# Side-chain replacements in a minibinder against a lactonase

The target is a seven-bladed beta-propeller lactonase from Methylobacterium.

Target sequence: MTTEIRIPGRTVNLDRLKPGTCYLAAGPAGPDLALVVIWEGRRGALLLNRRSGARGDLPVLSRLTSDVDVLELQGAVLVPSGAIGDIAFGRAEASPAALHLGDGRAYLCGRDGHGRLATFDVVSGVASAIDPADLPHARRWRVIVPEADGVVTVYESSGTD

Starting binder sequence: KDNVKAFKEASKGLSKEEAEEAAEEEYQFIKEMAEEQGDFTEEEVEEIREEFRSIIAERFKNQ

This is the structural model for those sequences.
């Protein structure tokens, strides 16, 4: 009798992934979960399970400079967690790590090592000039991956400031 | 440079202890980025840390 382990994605070279694609890669404290983005005309990664510095629970925004194999999470999407009553409105400065919702789109913010901020459409991976503080937002959100038997949650944000 | 501006804004209204904690958090993040991405040399990381300390010292000089 053998136990089979199914991995929820496939191994792909990182330079082949399109913006808006989620992947898992080796990281310093365990797996990094990332979204491929386009920022300032270049490919970057929004590291969803890592936090930037001061006042920071923002996803880390990094450059894609490595030619490595990663685990592509095919069909992964970011969705709000919790009840509809947990959606917050207004310009709360304490929600920078929230999933921001507007016009049928969802946005996340990131901060790079130089302290620069950027906001990304999580479906396209493209940087947006929208001010996320004006949008309704979910403090808790998760990454889900479709499977044959439903969906798998691969990450859930803590929702803490 | 941008890190210093971001810290100066982020630390407004904090107590001295809170500002020091924020500075340490920012320092560790910048250090991680230097190690992983080559954003900064080790010397630049330490210079930025000293700028954080200067901001705190100036802000709380009468305490």
């Amino acid at each position: 009798m053998t136990t089979e382990i199914r991995i929820p994605g496939r191994t792909v070279n990182l330079d082949r992934l399109k913006p808006g694609t989620c992947y898992l890669a080796a990281g310093p404290a365990g797996p990094d979960l990332a979204l491929v983005v386009i920022w300032e005309g270049r490919r970057g990664a929004l590291l969803l399970n890592r936090r930037s510095g001061a006042r920071g629970d923002l996803p880390v925004l990094s450059r894609l400079t490595s030619d490595v194999d990663v685990l592509e999470l095919q069909g992964a999407v970011l969705v709000p967690s919790g009840a509809i009553g947990d959606i917050a409105f207004g310009r709360a400065e304490a929600s920078p790590a929230a999933l921001h919702l507007g016009d049928g789109r969802a946005y996340l913010c990131g901060r790079d090592g130089h302290g620069r901020l950027a906001t990304f459409d999580v479906v396209s991976g493209v940087a947006s000039a929208i001010d996320p503080a004006d949008l309704p937002h979910a403090r808790r959100w998760r990454v889900i991956v479709p499977e044959a038997d439903g969906v798998v949650t691969v990450y859930e944000s803590s929702g803490t400031d | 440079k941008d890190n210093v501006k971001a810290f100066k804004e982020a630390s407004k209204g904090l107590s001295k202890e809170e500002a020091e904690e924020a500075a340490e958090e920012e320092y560790q993040f910048i250090k991680e980025m230097a190690e992983e991405q080559g954003d900064f040399t080790e010397e630049e990381v330490e210079e930025i840390r000293e700028e954080f300390r200067s901001i705190i010292a100036e802000r709380f000089k009468n305490q």

All structures and binding effects described here are computed, and only experiments could confirm them.

## Round 1: N3L/Q37D

The binder's Asn3, in a loop, hydrogen-bonds to the backbone of target Gly113 and His114, while its Gln37, in helix 2, bonds to target Arg63. What happens when they become leucine and aspartate?

Predicted binding is essentially unchanged, and the starting design remains the current lead. Leu3 trades the hydrogen bonds for packing against target His114 and Gly115, while Asp37 bonds to target Ser62 and the Arg63 backbone. Gains and losses may cancel.

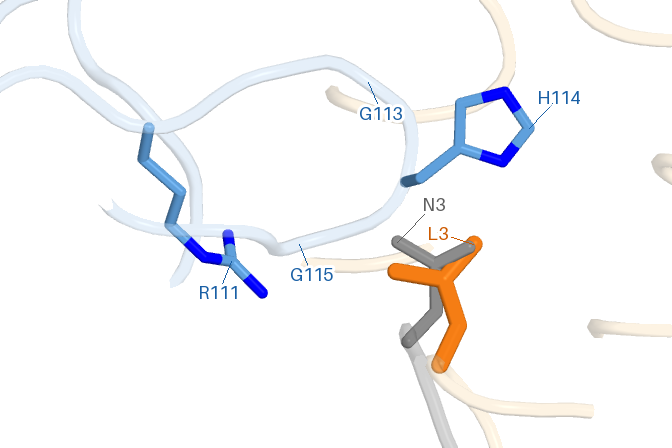
N3L, with the old side chain in gray, the new one in orange, and target Arg111, Gly113, His114 and Gly115 in blue. Here and below, any dashes link polar atoms that lie close in one sampled model; the text goes by what most predictions agree on, which may be fewer bonds.

## Round 2: F29T

In the binder's helix 2, Phe29 lies against target Ser52, Gly53, Val60, Asp112 and Gly113. How does threonine fare there?

Predicted affinity is far lower, and the replacement is dropped. The binder cannot be placed reliably, so its new contacts are unknown. A small, branched side chain probably cannot cover the glycine-rich surface that the flat ring spans.

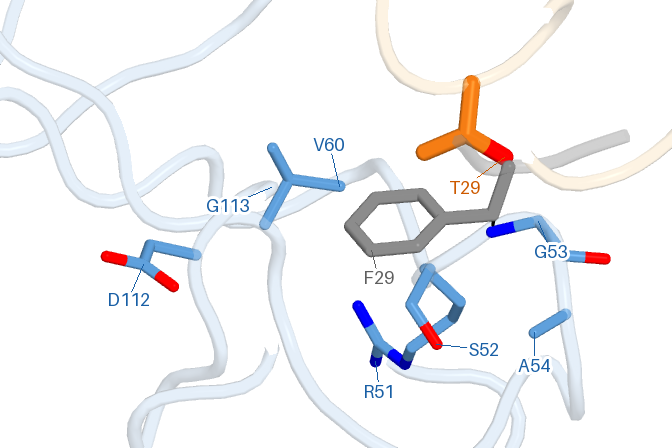
F29T with target Ser52, Gly53, Val60, Asp112 and Gly113.

## Round 3: N3Y/K16E

Tyrosine replaces the binder's Asn3, which bonds to target Gly113 and His114. Glutamate replaces its Lys16, a helix 2 residue with no lasting target contact. What does the pair do?

This variant is expected to be a weaker binder and is set aside. No dependable pose emerges to explain why. Tyrosine may fit poorly beside the target loop, but the charge reversal could also be responsible.

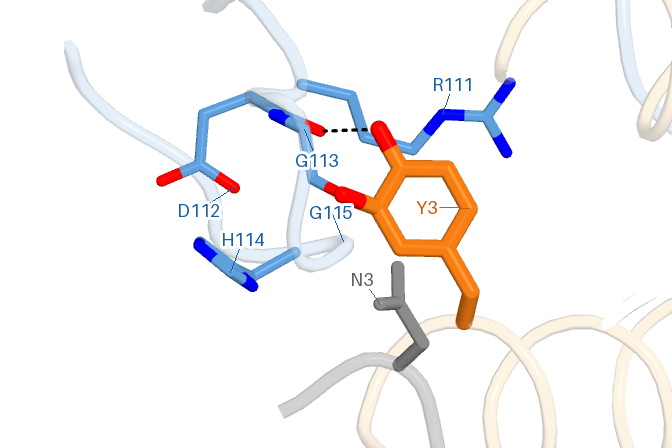
N3Y beside target Arg111 through Gly115.

## Round 4: A6Y/F40N

Ala6, in the binder's helix 1, only grazes target Gly115, while the binder's loop residue Phe40 rests on target Gly113 and His114. What follows from adding a ring at one site and removing a ring at the other?

Predicted binding is improved, and A6Y/F40N becomes the current lead. Tyr6 reaches target Arg111 and Leu117, whereas Asn40 keeps only faint contact. The binder's Asp2 now meets target Gly115 and Arg116, and its Asp39 bonds to the backbone of target Gly113. Filling space at position 6 is a plausible cause, though this round does not separate the replacements.

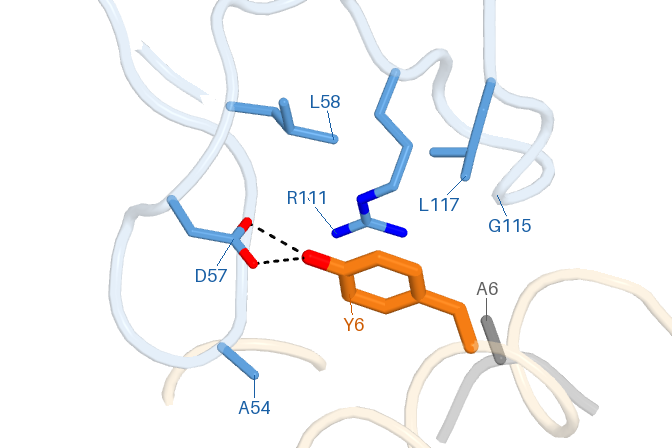
A6Y with target Leu58, Arg111, Gly115 and Leu117.

## Round 5: D2Y

The binder's loop residue Asp2 now sits against target Gly115 and Arg116. Does a tyrosine there make a difference?

Predicted affinity stays about level, so the current lead keeps Asp2. Tyr2 touches the same target residues, suggesting that neither the charge nor the ring matters much in this setting.

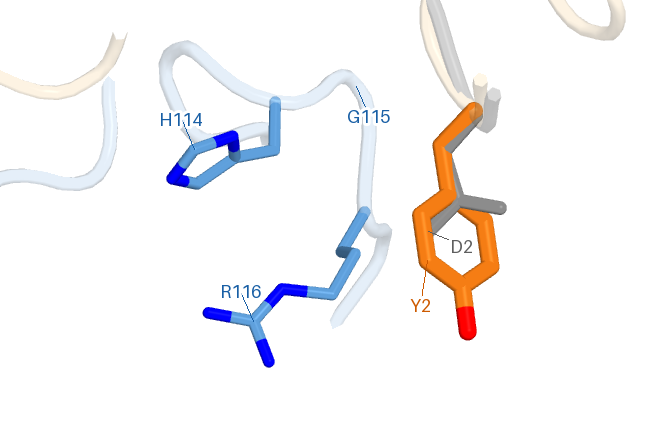
D2Y near target His114, Gly115 and Arg116.

## Round 6: Y6F

The binder's Tyr6 leans on target Arg111 and Leu117. What is the effect of removing its hydroxyl?

The replacement is predicted to boost binding and is carried forward. Phe6 retains those partners and adds target Arg55, Leu58 and Gly115. Elsewhere, binder Glu25 gains contact with target Gly53, while binder Leu14 and Phe29 lose some packing. Without a polar tip that is costly to bury, the ring probably settles better among the leucines and the hydrocarbon stems of the arginines.

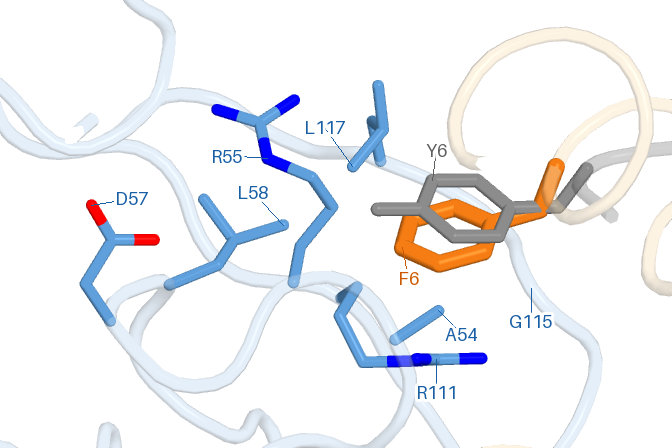
Y6F among target Arg55, Leu58, Arg111, Gly115 and Leu117.

## Round 7: N3E/F29E

In the current lead, Asn3 bonds to target Gly113 and His114, and Phe29 covers target Ser52, Gly53, Val60 and Arg111. What if both become glutamate?

Predicted binding is sharply reduced, and neither is kept. There is no trustworthy pose to inspect. Burying a charge against target Val60 would likely be costly, even with an arginine nearby, although position 3 may contribute too.

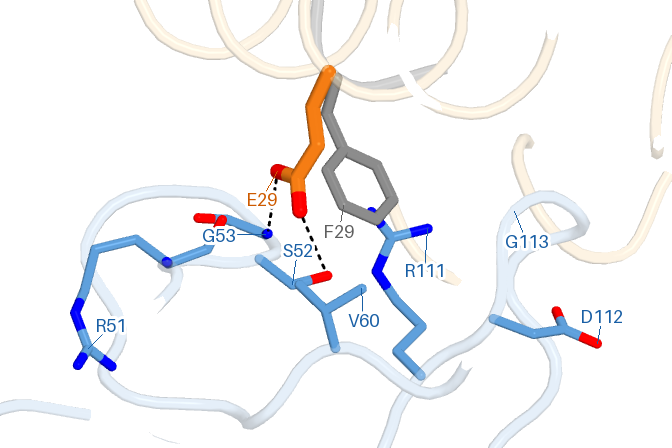
F29E with target Ser52, Gly53, Val60 and Arg111.

## Round 8: K1R/F29Y

The binder's Lys1 has no regular partner on the target, and its Phe29 covers the patch around target Gly53 and Val60. How do the similar residues arginine and tyrosine compare?

Predicted affinity is lower, so the current lead stands. Arg1 finds no partner either. Tyr29 preserves the ring's packing and adds hydrogen bonds to the backbone of target Arg111 and Asp112, while binder Phe6 loses target Gly115. The new bonds may not repay the cost of stripping water from the hydroxyl, though F29Y is not tested alone.

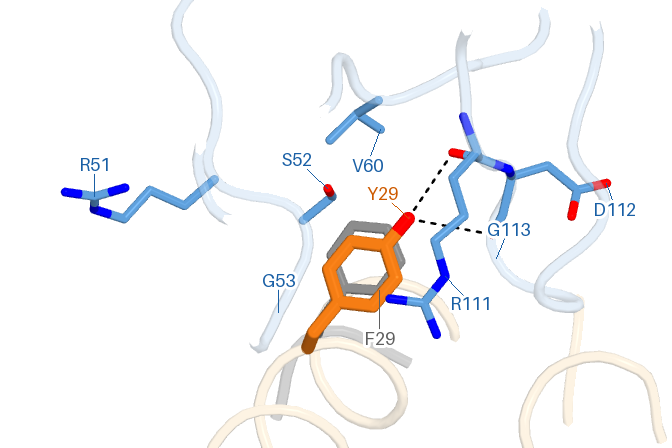
F29Y with target Gly53, Val60, Arg111 and Asp112.

## Round 9: F6H/A22R

Binder Phe6 nestles among target Arg55, Leu58, Arg111, Gly115 and Leu117, and binder Ala22, in helix 2, just brushes target Ala54. What do histidine and arginine bring?

Together they are predicted to diminish binding, and both are discarded. Arg22 forms a salt bridge with target Asp57, but His6 holds only target Arg111, and binder Glu26 loses its hydrogen bond to target Ala54. The lost nonpolar packing probably outweighs the new charge pair, and either replacement could be behind that loss.

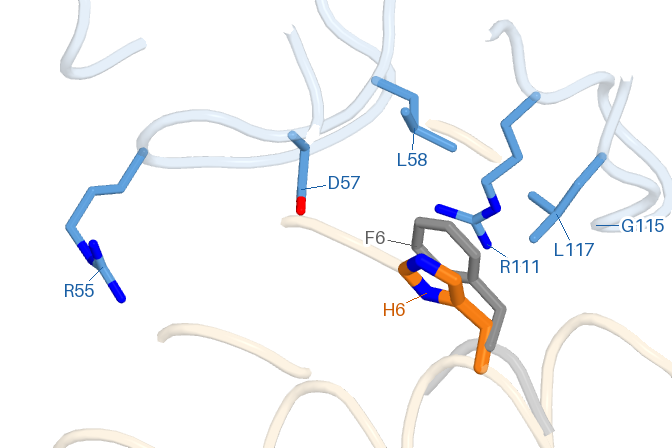
F6H with target Arg55, Leu58, Arg111 and Leu117.

## Round 10: N3S/F29M

Serine takes over from binder Asn3 beside target Gly113 and His114, and methionine from binder Phe29 on the patch around target Val60. How does the design respond when one site stays polar and the other nonpolar?

It is expected to be a much weaker binder, and the current lead is retained. Its position on the target is uncertain. Hydrophobicity without a rigid, flat ring may be insufficient at position 29, although serine's share is unknown.

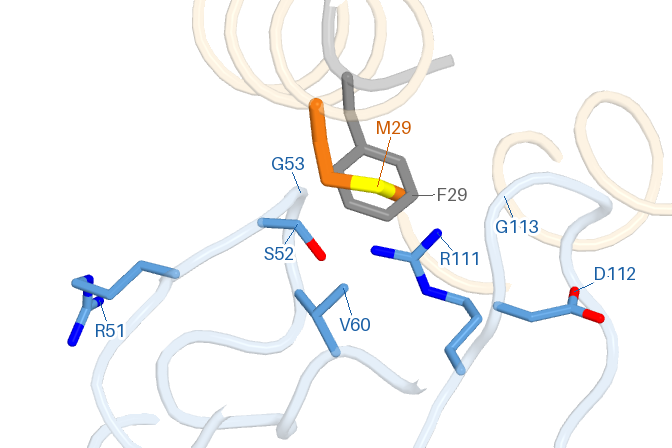
F29M with target Ser52, Gly53, Val60 and Arg111.

## Round 11: D2E/F29A

The binder's Asp2 touches target Gly115 and Arg116, and its Phe29 spans target Ser52, Gly53, Val60 and Arg111. What comes of lengthening the first and trimming the second to a methyl group?

Predicted affinity is much lower, so the pair is rejected, and no reliable binding geometry is found. Loss of the ring is the likelier cause, since F29T alone has a similar effect.

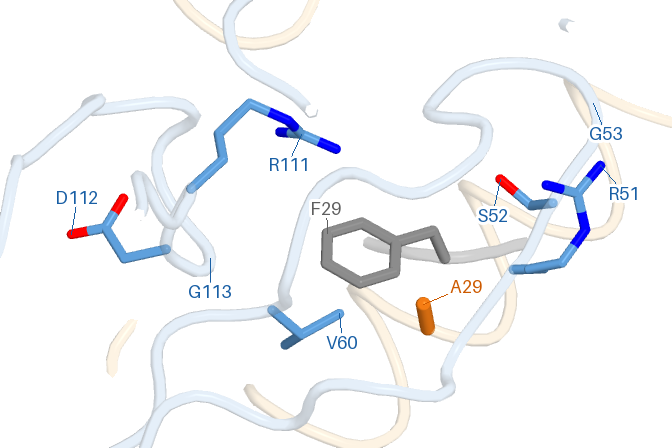
F29A with target Ser52, Gly53, Val60 and Arg111.

## Round 12: M33V

Met33, a helical turn from Phe29 in the binder, contacts target Val60 and Gly113. What does valine do in its place?

M33V is predicted to diminish binding greatly, and methionine stays. Val33 still touches target Gly113 but no longer reaches Val60, and binder Phe6 loses target Gly115. New hydrogen bonds from binder Asn3 and Gln37 do not compensate. Methionine's length seems important, and beta-branched valine also tends to suit helices less well.

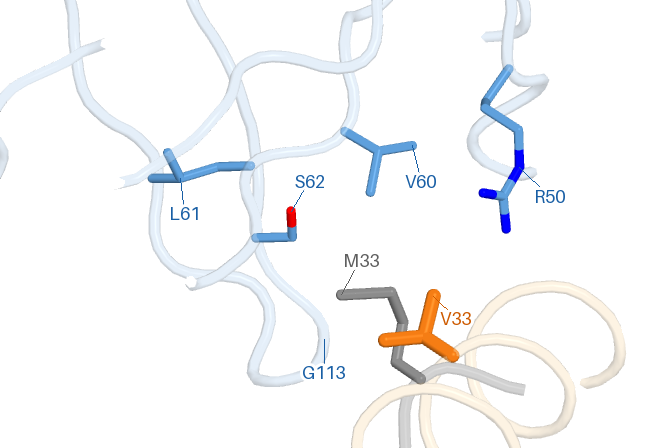
M33V near target Val60, Ser62 and Gly113.

## Round 13: A22L

The binder's Ala22 makes only glancing contact with target Ala54. What happens with the larger leucine?

Predicted binding is strongly reduced, so alanine remains. Leu22 does rest on target Ala54, and binder Phe29 and Asp39 gain contacts, but binder Phe6 loses target Leu58, Gly115 and Leu117. The added bulk may shift the binder enough to unseat that ring.

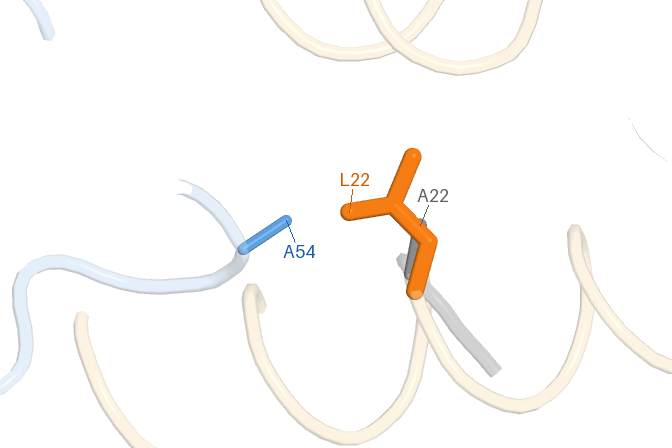
A22L beside target Ala54.

## Round 14: A22Y/Q37D

Binder Ala22 lies at the edge of target Ala54, while binder Gln37 touches target Ser62 and bonds to the Arg63 backbone. How do tyrosine and aspartate perform?

The result is expected to be a far weaker binder and is not adopted. Tyr22 lies against target Arg55 and Asp37 adds a hydrogen bond to target Ser62, but binder Phe6 loses target Arg55 and Leu58. Because Q37D is part of the neutral pair in round 1, suspicion falls mainly on bulk at position 22.

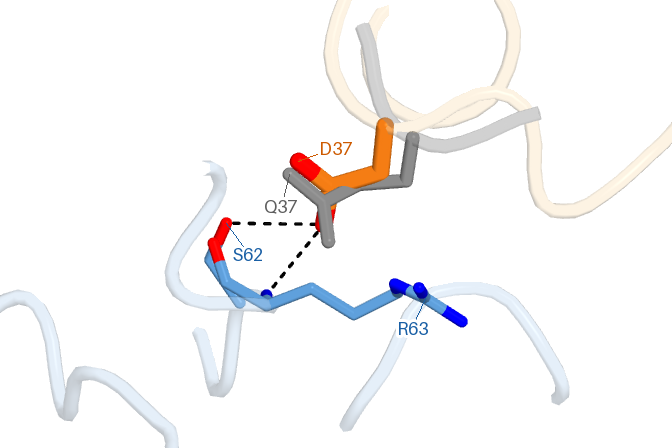
Q37D with target Ser62 and Arg63.

## Round 15: A22L/E32D

Leucine again replaces binder Ala22 near target Ala54. What if the binder's Glu32, which forms a salt bridge from helix 2 to target Arg50, is also shortened to aspartate?

Predicted affinity is far lower than for the current lead, which stays. Leu22 contacts target Ala54 and Arg55, Asp32 loses the salt bridge, and binder Phe6 parts from target Gly115 and Leu117. A22L is already very costly alone, so the price of the broken bridge is unclear.

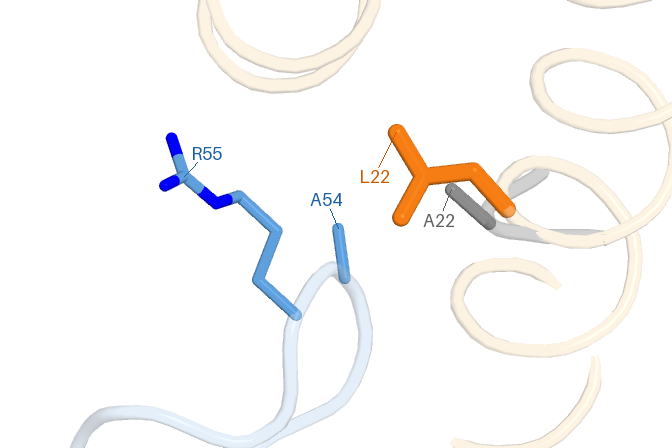
A22L with target Ala54 and Arg55.

## Round 16: E25D

Glu25, in the binder's helix 2, pairs with target Arg51 and touches target Gly53. Does shortening this acid matter?

Predicted binding is about the same, and the current lead keeps Glu25. Asp25 maintains both the salt bridge and the packing, so either length appears to reach.

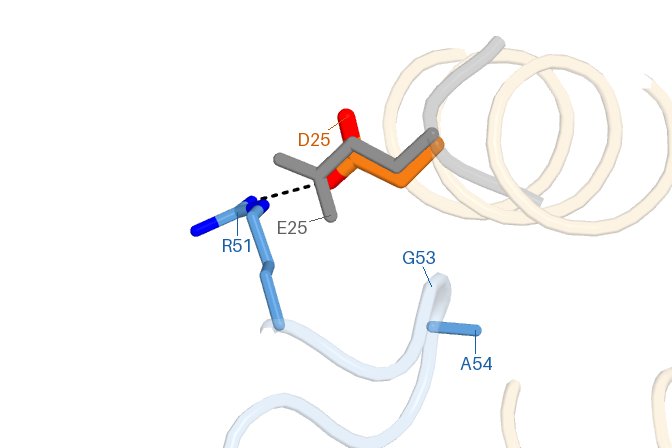
E25D with target Arg51, Gly53 and Ala54.

## Round 17: D2Y/N40F

In the binder's loops, Asp2 touches target Gly115 and Arg116, and Asn40 now hydrogen-bonds to the backbone of target Gly113. What do aromatic rings at both positions do?

Predicted affinity is higher, and this variant becomes the current lead. Tyr2 and the restored Phe40 both rest on target His114. Binder Phe29 regains target Asp112 and Gly113, while binder Asn3 shifts toward target Gly115. Aromatic packing around the histidine plausibly helps. D2Y alone is neutral in round 5, which hints at Phe40 or the combination, but that comparison uses an earlier lead.

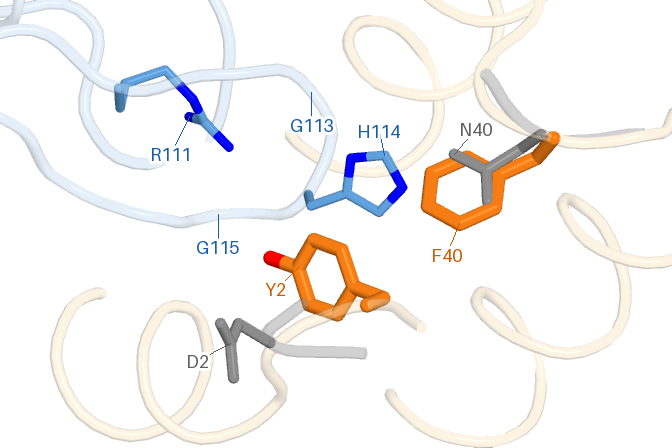
D2Y/N40F, with the old binder laid onto the new pose, beside target Arg111, Gly113, His114 and Gly115.

## The resulting design: D2Y/A6F

The best design overall comes from round 17. It differs from the start only by D2Y/A6F, yet it is expected to be a much stronger binder, and its interface is modelled with confidence.

Final binder sequence: KYNVKFFKEASKGLSKEEAEEAAEEEYQFIKEMAEEQGDFTEEEVEEIREEFRSIIAERFKNQ

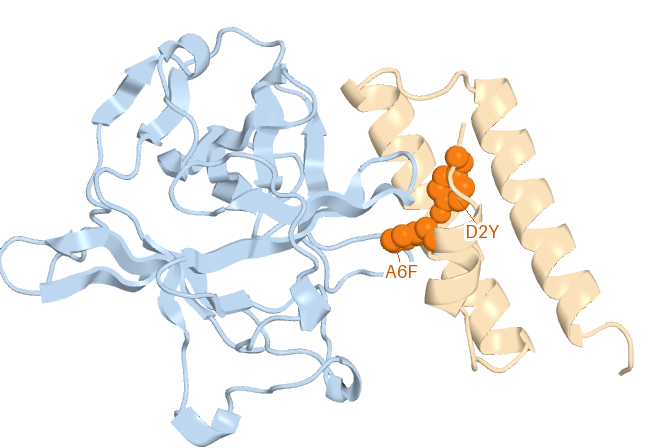
The whole final complex, with the target in pale blue, the binder in pale orange and the D2Y/A6F side chains as orange spheres.

## What this target wants from a binder

The predictions favor a nonpolar core of binder Phe6, Phe29 and Met33. Position 6 does best with phenylalanine against target Arg55, Leu58 and Arg111. Position 29 favors the same plain ring over target Gly53 and Val60, and position 33 a side chain long enough to reach that valine. Aromatic residues at binder positions 2 and 40, taken together, suit target His114.

Around this core, binder acids meet target arginines: Glu26 pairs with Arg111, Glu32 and Glu36 with Arg50, and Asp39 with Arg63. None of these bridges is tested in isolation. Binder position 25 accepts either acid, and positions 3 and 37 tolerate N3L/Q37D.

The predictions argue against replacing the binder's Phe29, shortening its Met33 to valine, or putting a polar ring at position 6. They also favor keeping position 22 small, since every larger residue tried there comes with lost packing at position 6. An extra hydrogen bond or salt bridge is unlikely to help if it disturbs the core.